User: The target is a phage related protein from Clostridium.

Target sequence: MSEIKDLRQEGVKTNIGGKEVNLYFDLNDLCDLEEEYGDATKALEAIRSIKGARHCLWIAMRKANEEITEKEVGALIPSSDFTPVTSNLAKALWGSLPEQKNEGTKENK

Starting nanobody, numbered sequentially: EVQLVESGGGLVQPGGSLRLSCTASGMSLTIYNAGWYRQAPGNQRELAATIDFLFETKYADSVKGRFTISRDKNTVYLQMNSLKPEDTAVYYCHLQLVKTGPPRQSYWGQGTQVTVSS

Backbone model:
Amino acid sequence: MSEIKDLRQEGVKTNIGGKEVNLYFDLNDLCDLEEEYGDATKALEAIRSIKGARHCLWIAMRKANEEITEKEVGALIPSSDFTPVTSNLAKALWGSLPEQKNEGTKENK
Amino acid sequence: EVQLVESGGGLVQPGGSLRLSCTASGMSLTIYNAGWYRQAPGNQRELAATIDFLFETKYADSVKGRFTISRDKNTVYLQMNSLKPEDTAVYYCHLQLVKTGPPRQSYWGQGTQVTVSS
């Protein structure tokens, strides 16, 4: 049997706690990031710090486990996994942000 | 240390229902994988149901559609409906800390007897 077209957002798969987790940020997550950082794109900068990466990872994961805390998310990530997990987190956040106008200043305004 | 308290077993007629609980006193189970196993006399302990830290569940074929595993922050539940004499066993709660390296901490409860008989 084939499935009806899957309209769910495709995320970035990463291994966390021995399970393949699909990381993505939905609109509510982006709203929360905007409230926290002023601009959801600033979360890309925040992920470069250890605390910021843990916080953004928690935002992505709490949809799958609403009772998980930031410290518990941190306990799932050994130091050897920090770089691959944060790389995938950044990809997931970038893929979830609204498209930006990447064109420079146009000559005719 | 984690201290597990199992409850909810007992004697019930065929077709009846029981709800098992496994509580870790004063401790969050949020980053544990959990399960219920059972052992009838003369048999090996077998899996009945599991629920992981992402709330994904698995069931033995013999209990699918009749048993439901669930969890909250401190407790793992097993709702057992349409019970049969074949379900008679000691039911054990099992917790495994989600961790990417050794040692892997795992805990078993003491067991609670379920007896399904007329």

Expert: Every structure and binding effect described here is computed, not measured.

User: What does Ser28→Lys/Phe53→Val do to the nanobody?

Expert: In CDR1, Ser28 hydrogen-bonds to target Glu72. In CDR2, Phe53 lies against target Gly17, Lys19 and Leu76, and its backbone bonds to Asn65. Predicted binding is far weaker than at the start, with no reliable pose. Valine may leave a gap, though the change at 28 could also matter.

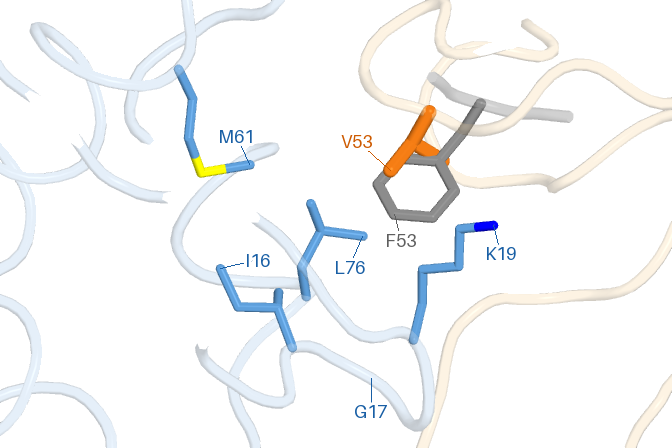
Phe53→Val near target Gly17, Lys19 and Leu76, with the old side chain gray, the new one orange and target residues blue. Only one of the repeated predictions is pictured each time, with dashes for its possible hydrogen bonds; only those that persist from model to model count as bonds in the text.

User: And Ile31→Tyr/Leu54→Trp?

Expert: Ile31 in CDR1 touches target Ile68, Glu72 and Leu76, while Leu54 in CDR2 meets target Lys19. This mutant greatly underperforms in silico and cannot be placed with confidence. Either ring may be too bulky.

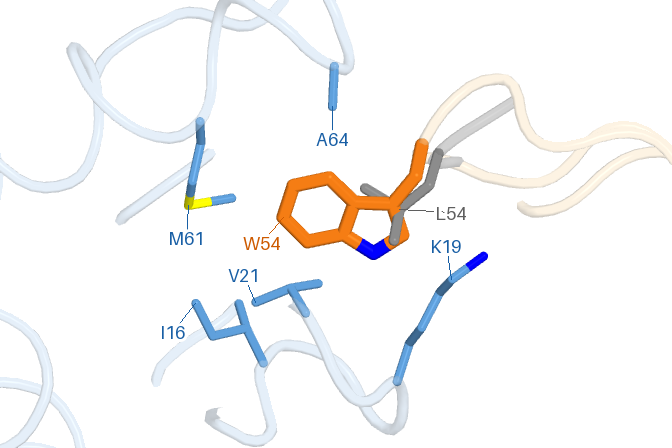
Leu54→Trp near target Lys19, Val21 and Ala64.

User: What about Ile31→Asp/Val98→Glu?

Expert: Both original residues touch target Leu76, and Val98, in CDR3, also reaches target Gly17. The pair is computed to be strongly unfavorable. No dependable complex emerges, possibly because carboxylates are costly to bury against nonpolar surface.

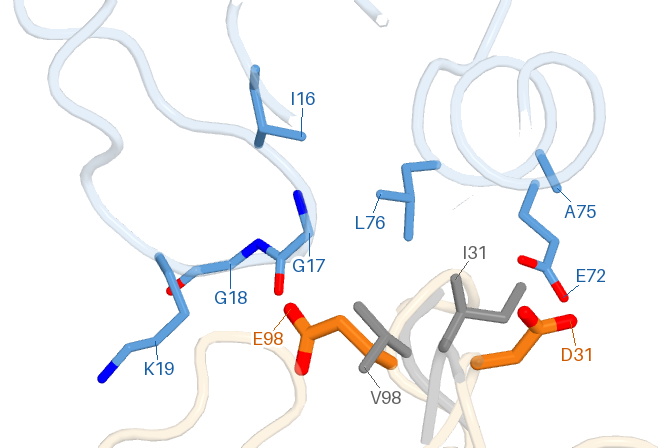
Ile31→Asp/Val98→Glu laid onto the earlier pose, near target Gly17, Glu72 and Leu76.

User: How does Ile31→Arg/Leu54→Tyr fare?

Expert: Ile31 rests on the target helix bearing Glu72 and Leu76, and Leu54 on target Lys19. Predicted binding is much weaker, and the pose is uncertain. Arginine could in principle pair with Glu72, but the patch may prefer a compact, nonpolar partner. The tyrosine could also be responsible.

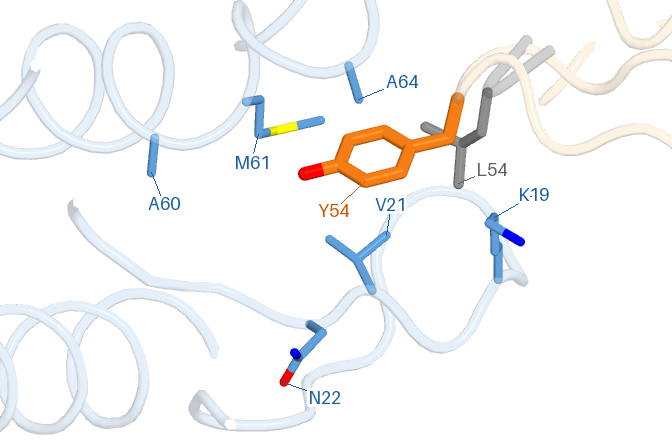
Leu54→Tyr near target Lys19, Val21 and Met61.

User: What happens with Asp52→Tyr/Phe55→Leu?

Expert: In CDR2, Asp52 forms a salt bridge with target Lys19, and Phe55 leans on target Asn65. The mutant underperforms the starting design in silico. Its contacts cannot be assigned, but removing a charged partner of Lys19 is a plausible cost.

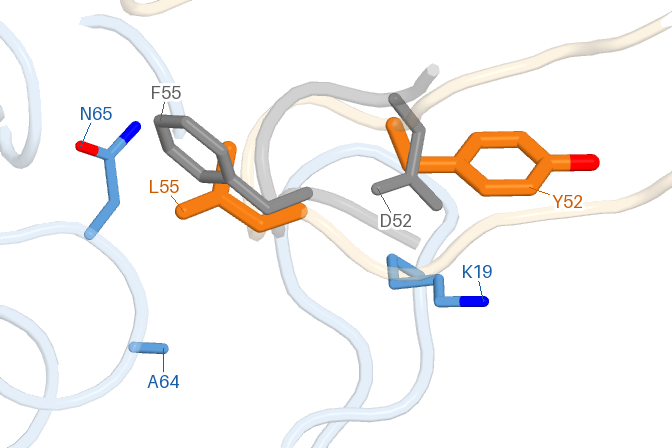
Asp52→Tyr/Phe55→Leu near target Lys19, Ala64 and Asn65.

User: And Ile31→Leu/Phe55→Ile?

Expert: Ile31 contacts target Ile68, Glu72 and Leu76, and Phe55 contacts target Asn65. Predicted binding is stronger, so both substitutions enter the running best. Leu31 retains Glu72 and Leu76, and Ile55 retains Asn65. These nonpolar shapes may fit better, though the contacts do not explain the gain or single out either change.

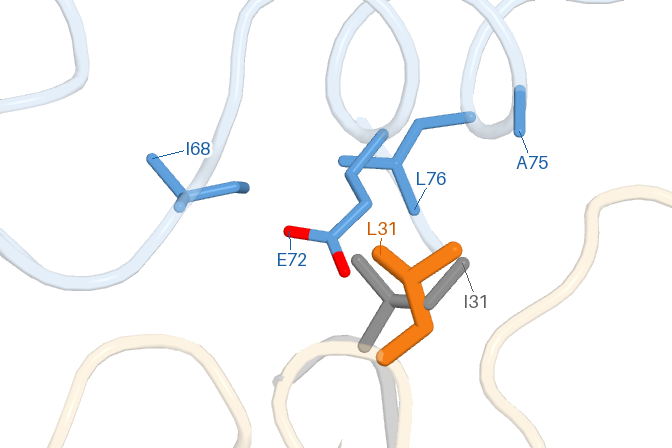
Ile31→Leu near target Ile68, Glu72 and Leu76.

User: On that background, what does Leu54→Ala/Thr100→Arg do?

Expert: Leu54 now touches target Lys19 and Ala64, while Thr100 in CDR3 only grazes target Gly17, Pro78 and Asp81. The combination is computed to be highly unfavorable, leaving no trustworthy pose. Alanine may give up useful packing, or arginine may crowd the loop.

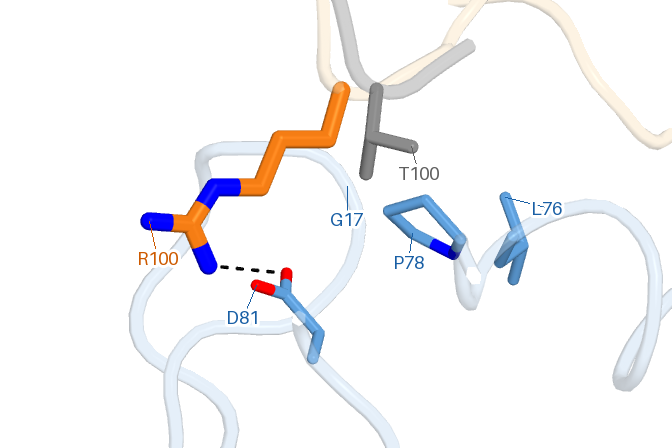
Thr100→Arg near target Gly17, Pro78 and Asp81.

User: What about Leu54→Phe/Ile55→Leu?

Expert: Leu54 sits against target Lys19 and Ala64, and Ile55 against target Asn65. In silico, this mutant underperforms the running best. Yet Phe54 adds target Val21 and Met61, Leu55 keeps Asn65, and the backbone of binder framework residue Lys73 gains a hydrogen bond to target Glu67. The contacts do not explain the decline: touching more need not mean fitting better.

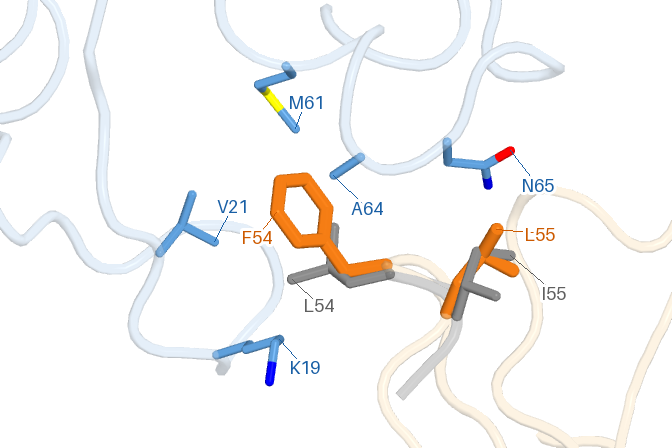
Leu54→Phe/Ile55→Leu near target Lys19, Val21, Met61 and Asn65.

User: How does Leu31→Glu/Leu54→Tyr compare?

Expert: Leu31 meets target Glu72 and Leu76, and Leu54 meets target Lys19 and Ala64. Predicted binding is far weaker, with the placement unresolved. Glutamate may be repelled by Glu72, and a ring at 54 may again fit poorly.

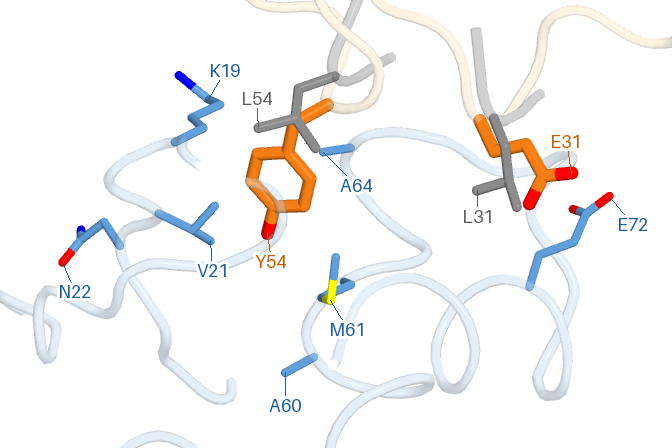
Leu31→Glu/Leu54→Tyr near target Lys19, Ala64 and Glu72.

User: And Gly101→Ser/Pro102→Tyr?

Expert: Neither original CDR3 residue has a lasting target contact. The mutant outperforms by a wide margin in silico and becomes the running best. Ser101 makes a backbone-to-backbone hydrogen bond with target Ala75 and rests on Pro78, while Tyr102 merely brushes Ala75. Binder Lys99 gains packing and a main-chain bond with target Gly17, although binder Val98 loses target Leu76. Replacing flexible glycine and constrained proline together probably reshapes the loop so that its backbone can engage.

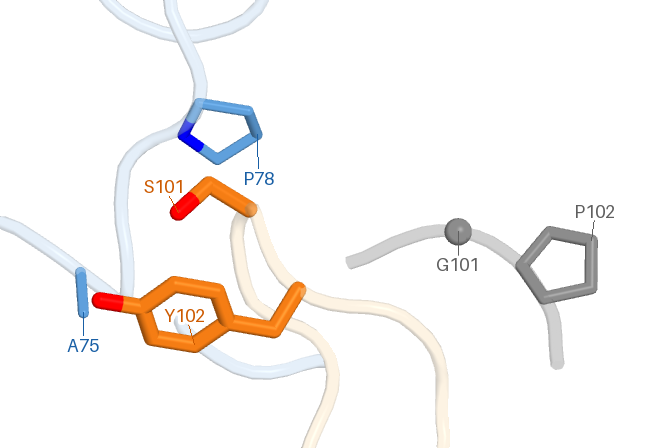
Gly101→Ser/Pro102→Tyr near target Ala75 and Pro78, with the old binder laid onto the new pose.

User: What does Thr30→Lys/Ile55→Leu do from there?

Expert: Thr30 in CDR1 lies against target Ile68 and Glu72, and Ile55 against target Asn65. The pair is computed to be unfavorable. Lys30 forms a salt bridge with Glu72 and bonds to the backbone of target Glu67, while Leu55 keeps Asn65. However, position 30 leaves Ile68, and binder Ser28 loses its bond to Glu72, so the new interactions may displace better ones.

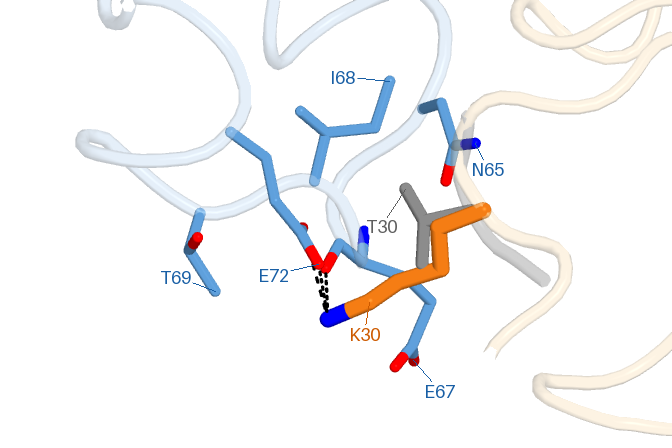
Thr30→Lys near target Glu67, Ile68 and Glu72.

User: What about Thr30→Ser/Leu54→Arg?

Expert: Thr30 touches target Ile68 and Glu72, and Leu54 touches target Lys19 and Ala64. This mutant underperforms severely in silico, without a credible pose. Arginine may repel Lys19, and serine lacks a methyl group that could aid packing.

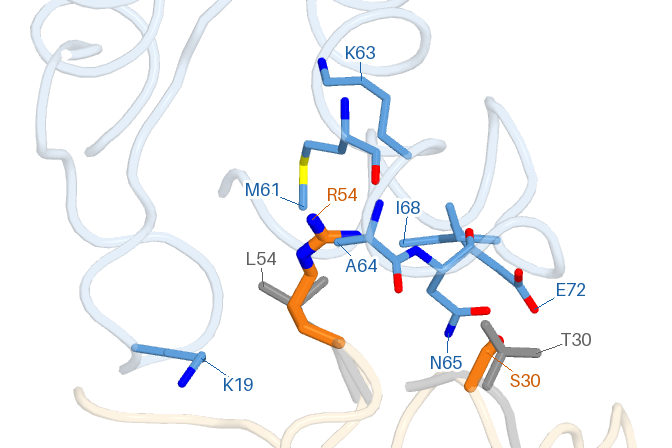
Thr30→Ser/Leu54→Arg laid onto the earlier pose, near target Lys19, Ala64, Ile68 and Glu72.

User: How does Ile55→Val/Glu56→Phe fare?

Expert: Ile55 contacts target Asn65, and its CDR2 neighbor Glu56 forms a salt bridge with target Lys19. Predicted binding is weaker. Val55 still reaches Asn65, but Phe56 finds no stable partner, making the lost bridge the likelier cause.

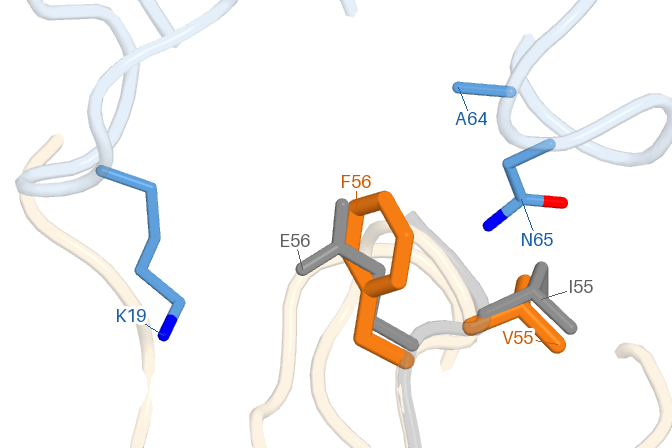
Ile55→Val/Glu56→Phe near target Lys19, Ala64 and Asn65.

User: And Thr30→Ile/Asp52→Pro?

Expert: Thr30 rests on target Ile68 and Glu72, while Asp52 pairs with target Lys19. The mutant is computed to be very unfavorable, and its position on the target is unclear. Proline removes the charge and may distort CDR2, though isoleucine could contribute too.

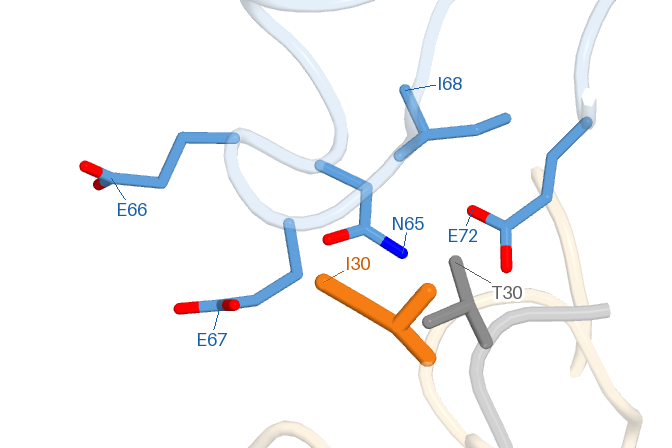
Thr30→Ile laid onto the earlier pose, near target Asn65, Ile68 and Glu72.

User: What happens with Thr100→Phe/Ser101→Leu?

Expert: Thr100 skims target Ala75 and Leu76, while Ser101 bonds to the Ala75 backbone and touches target Pro78. Predicted binding is much weaker. Phe100 reaches target Gly17 and Pro78, but Leu101 only brushes Ala75, and the backbone bonds from binder positions 99 and 101 both disappear. The larger side chains probably push the loop out of alignment.

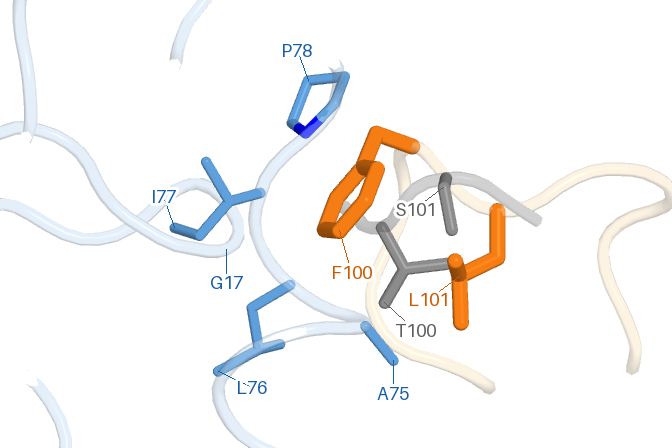
Thr100→Phe/Ser101→Leu near target Gly17, Ala75 and Pro78.

User: What about Phe53→Tyr/Lys99→Tyr?

Expert: Phe53 touches target Lys19 and Leu76 and bonds through its backbone to Asn65, while Lys99 shares a main-chain bond with target Gly17. Predicted binding is essentially unchanged, so the running best stays. Tyr53 keeps its contacts, bonds to the backbone of target Ile16 and adds Gly17, Met61 and Ile68. Tyr99 touches target Gly17 and Pro78 but lacks the main-chain bond. Gains and losses may cancel.

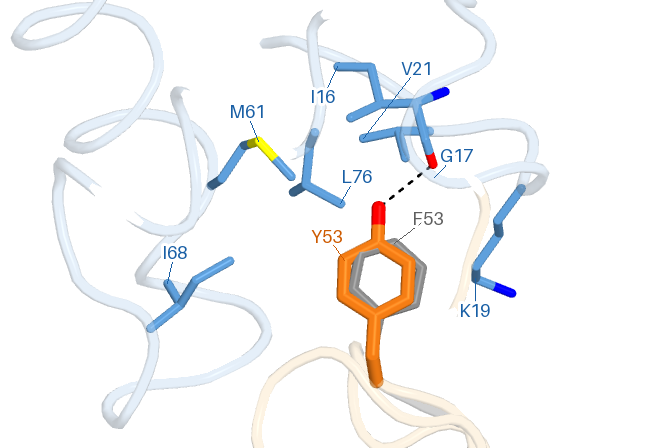
Phe53→Tyr near target Ile16, Lys19, Met61 and Leu76.

User: Which design is best overall?

Expert: The one carrying Ile31→Leu/Phe55→Ile/Gly101→Ser/Pro102→Tyr. It far outperforms the start in silico, with a confidently predicted interface.

Final sequence: EVQLVESGGGLVQPGGSLRLSCTASGMSLTLYNAGWYRQAPGNQRELAATIDFLIETKYADSVKGRFTISRDKNTVYLQMNSLKPEDTAVYYCHLQLVKTSYPRQSYWGQGTQVTVSS

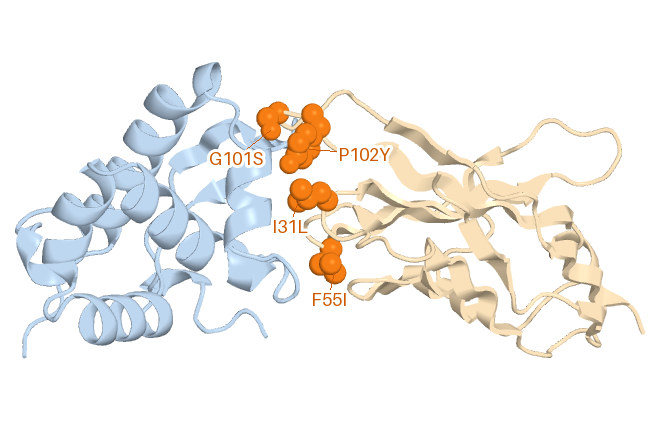
The whole final complex, with the target pale blue, the binder pale orange and side chains that differ from the start as orange spheres.

User: What does this target want from a binder?

Expert: All substitutions come in pairs, so preferences at single positions are inferences. In CDR1, the predictions favor small polar Ser28 and Thr30 beside target Glu72, with aliphatic Leu31 against target Ile68 and Leu76.

In CDR2, they favor acidic Asp52 and Glu56 around target Lys19, an aromatic ring at 53 against target Lys19 and Leu76, leucine at 54, and isoleucine at 55 beside target Asn65. In CDR3, they favor a loop whose backbone bonds to target Gly17 and Ala75 through positions 99 and 101, as seen with Ser101 and Tyr102 together.

The predictions argue against charge or a large ring at binder position 31, against rings, arginine or alanine at 54, and against leucine at 55. They also disfavor removing either CDR2 acid or adding bulk at 100 and 101 together.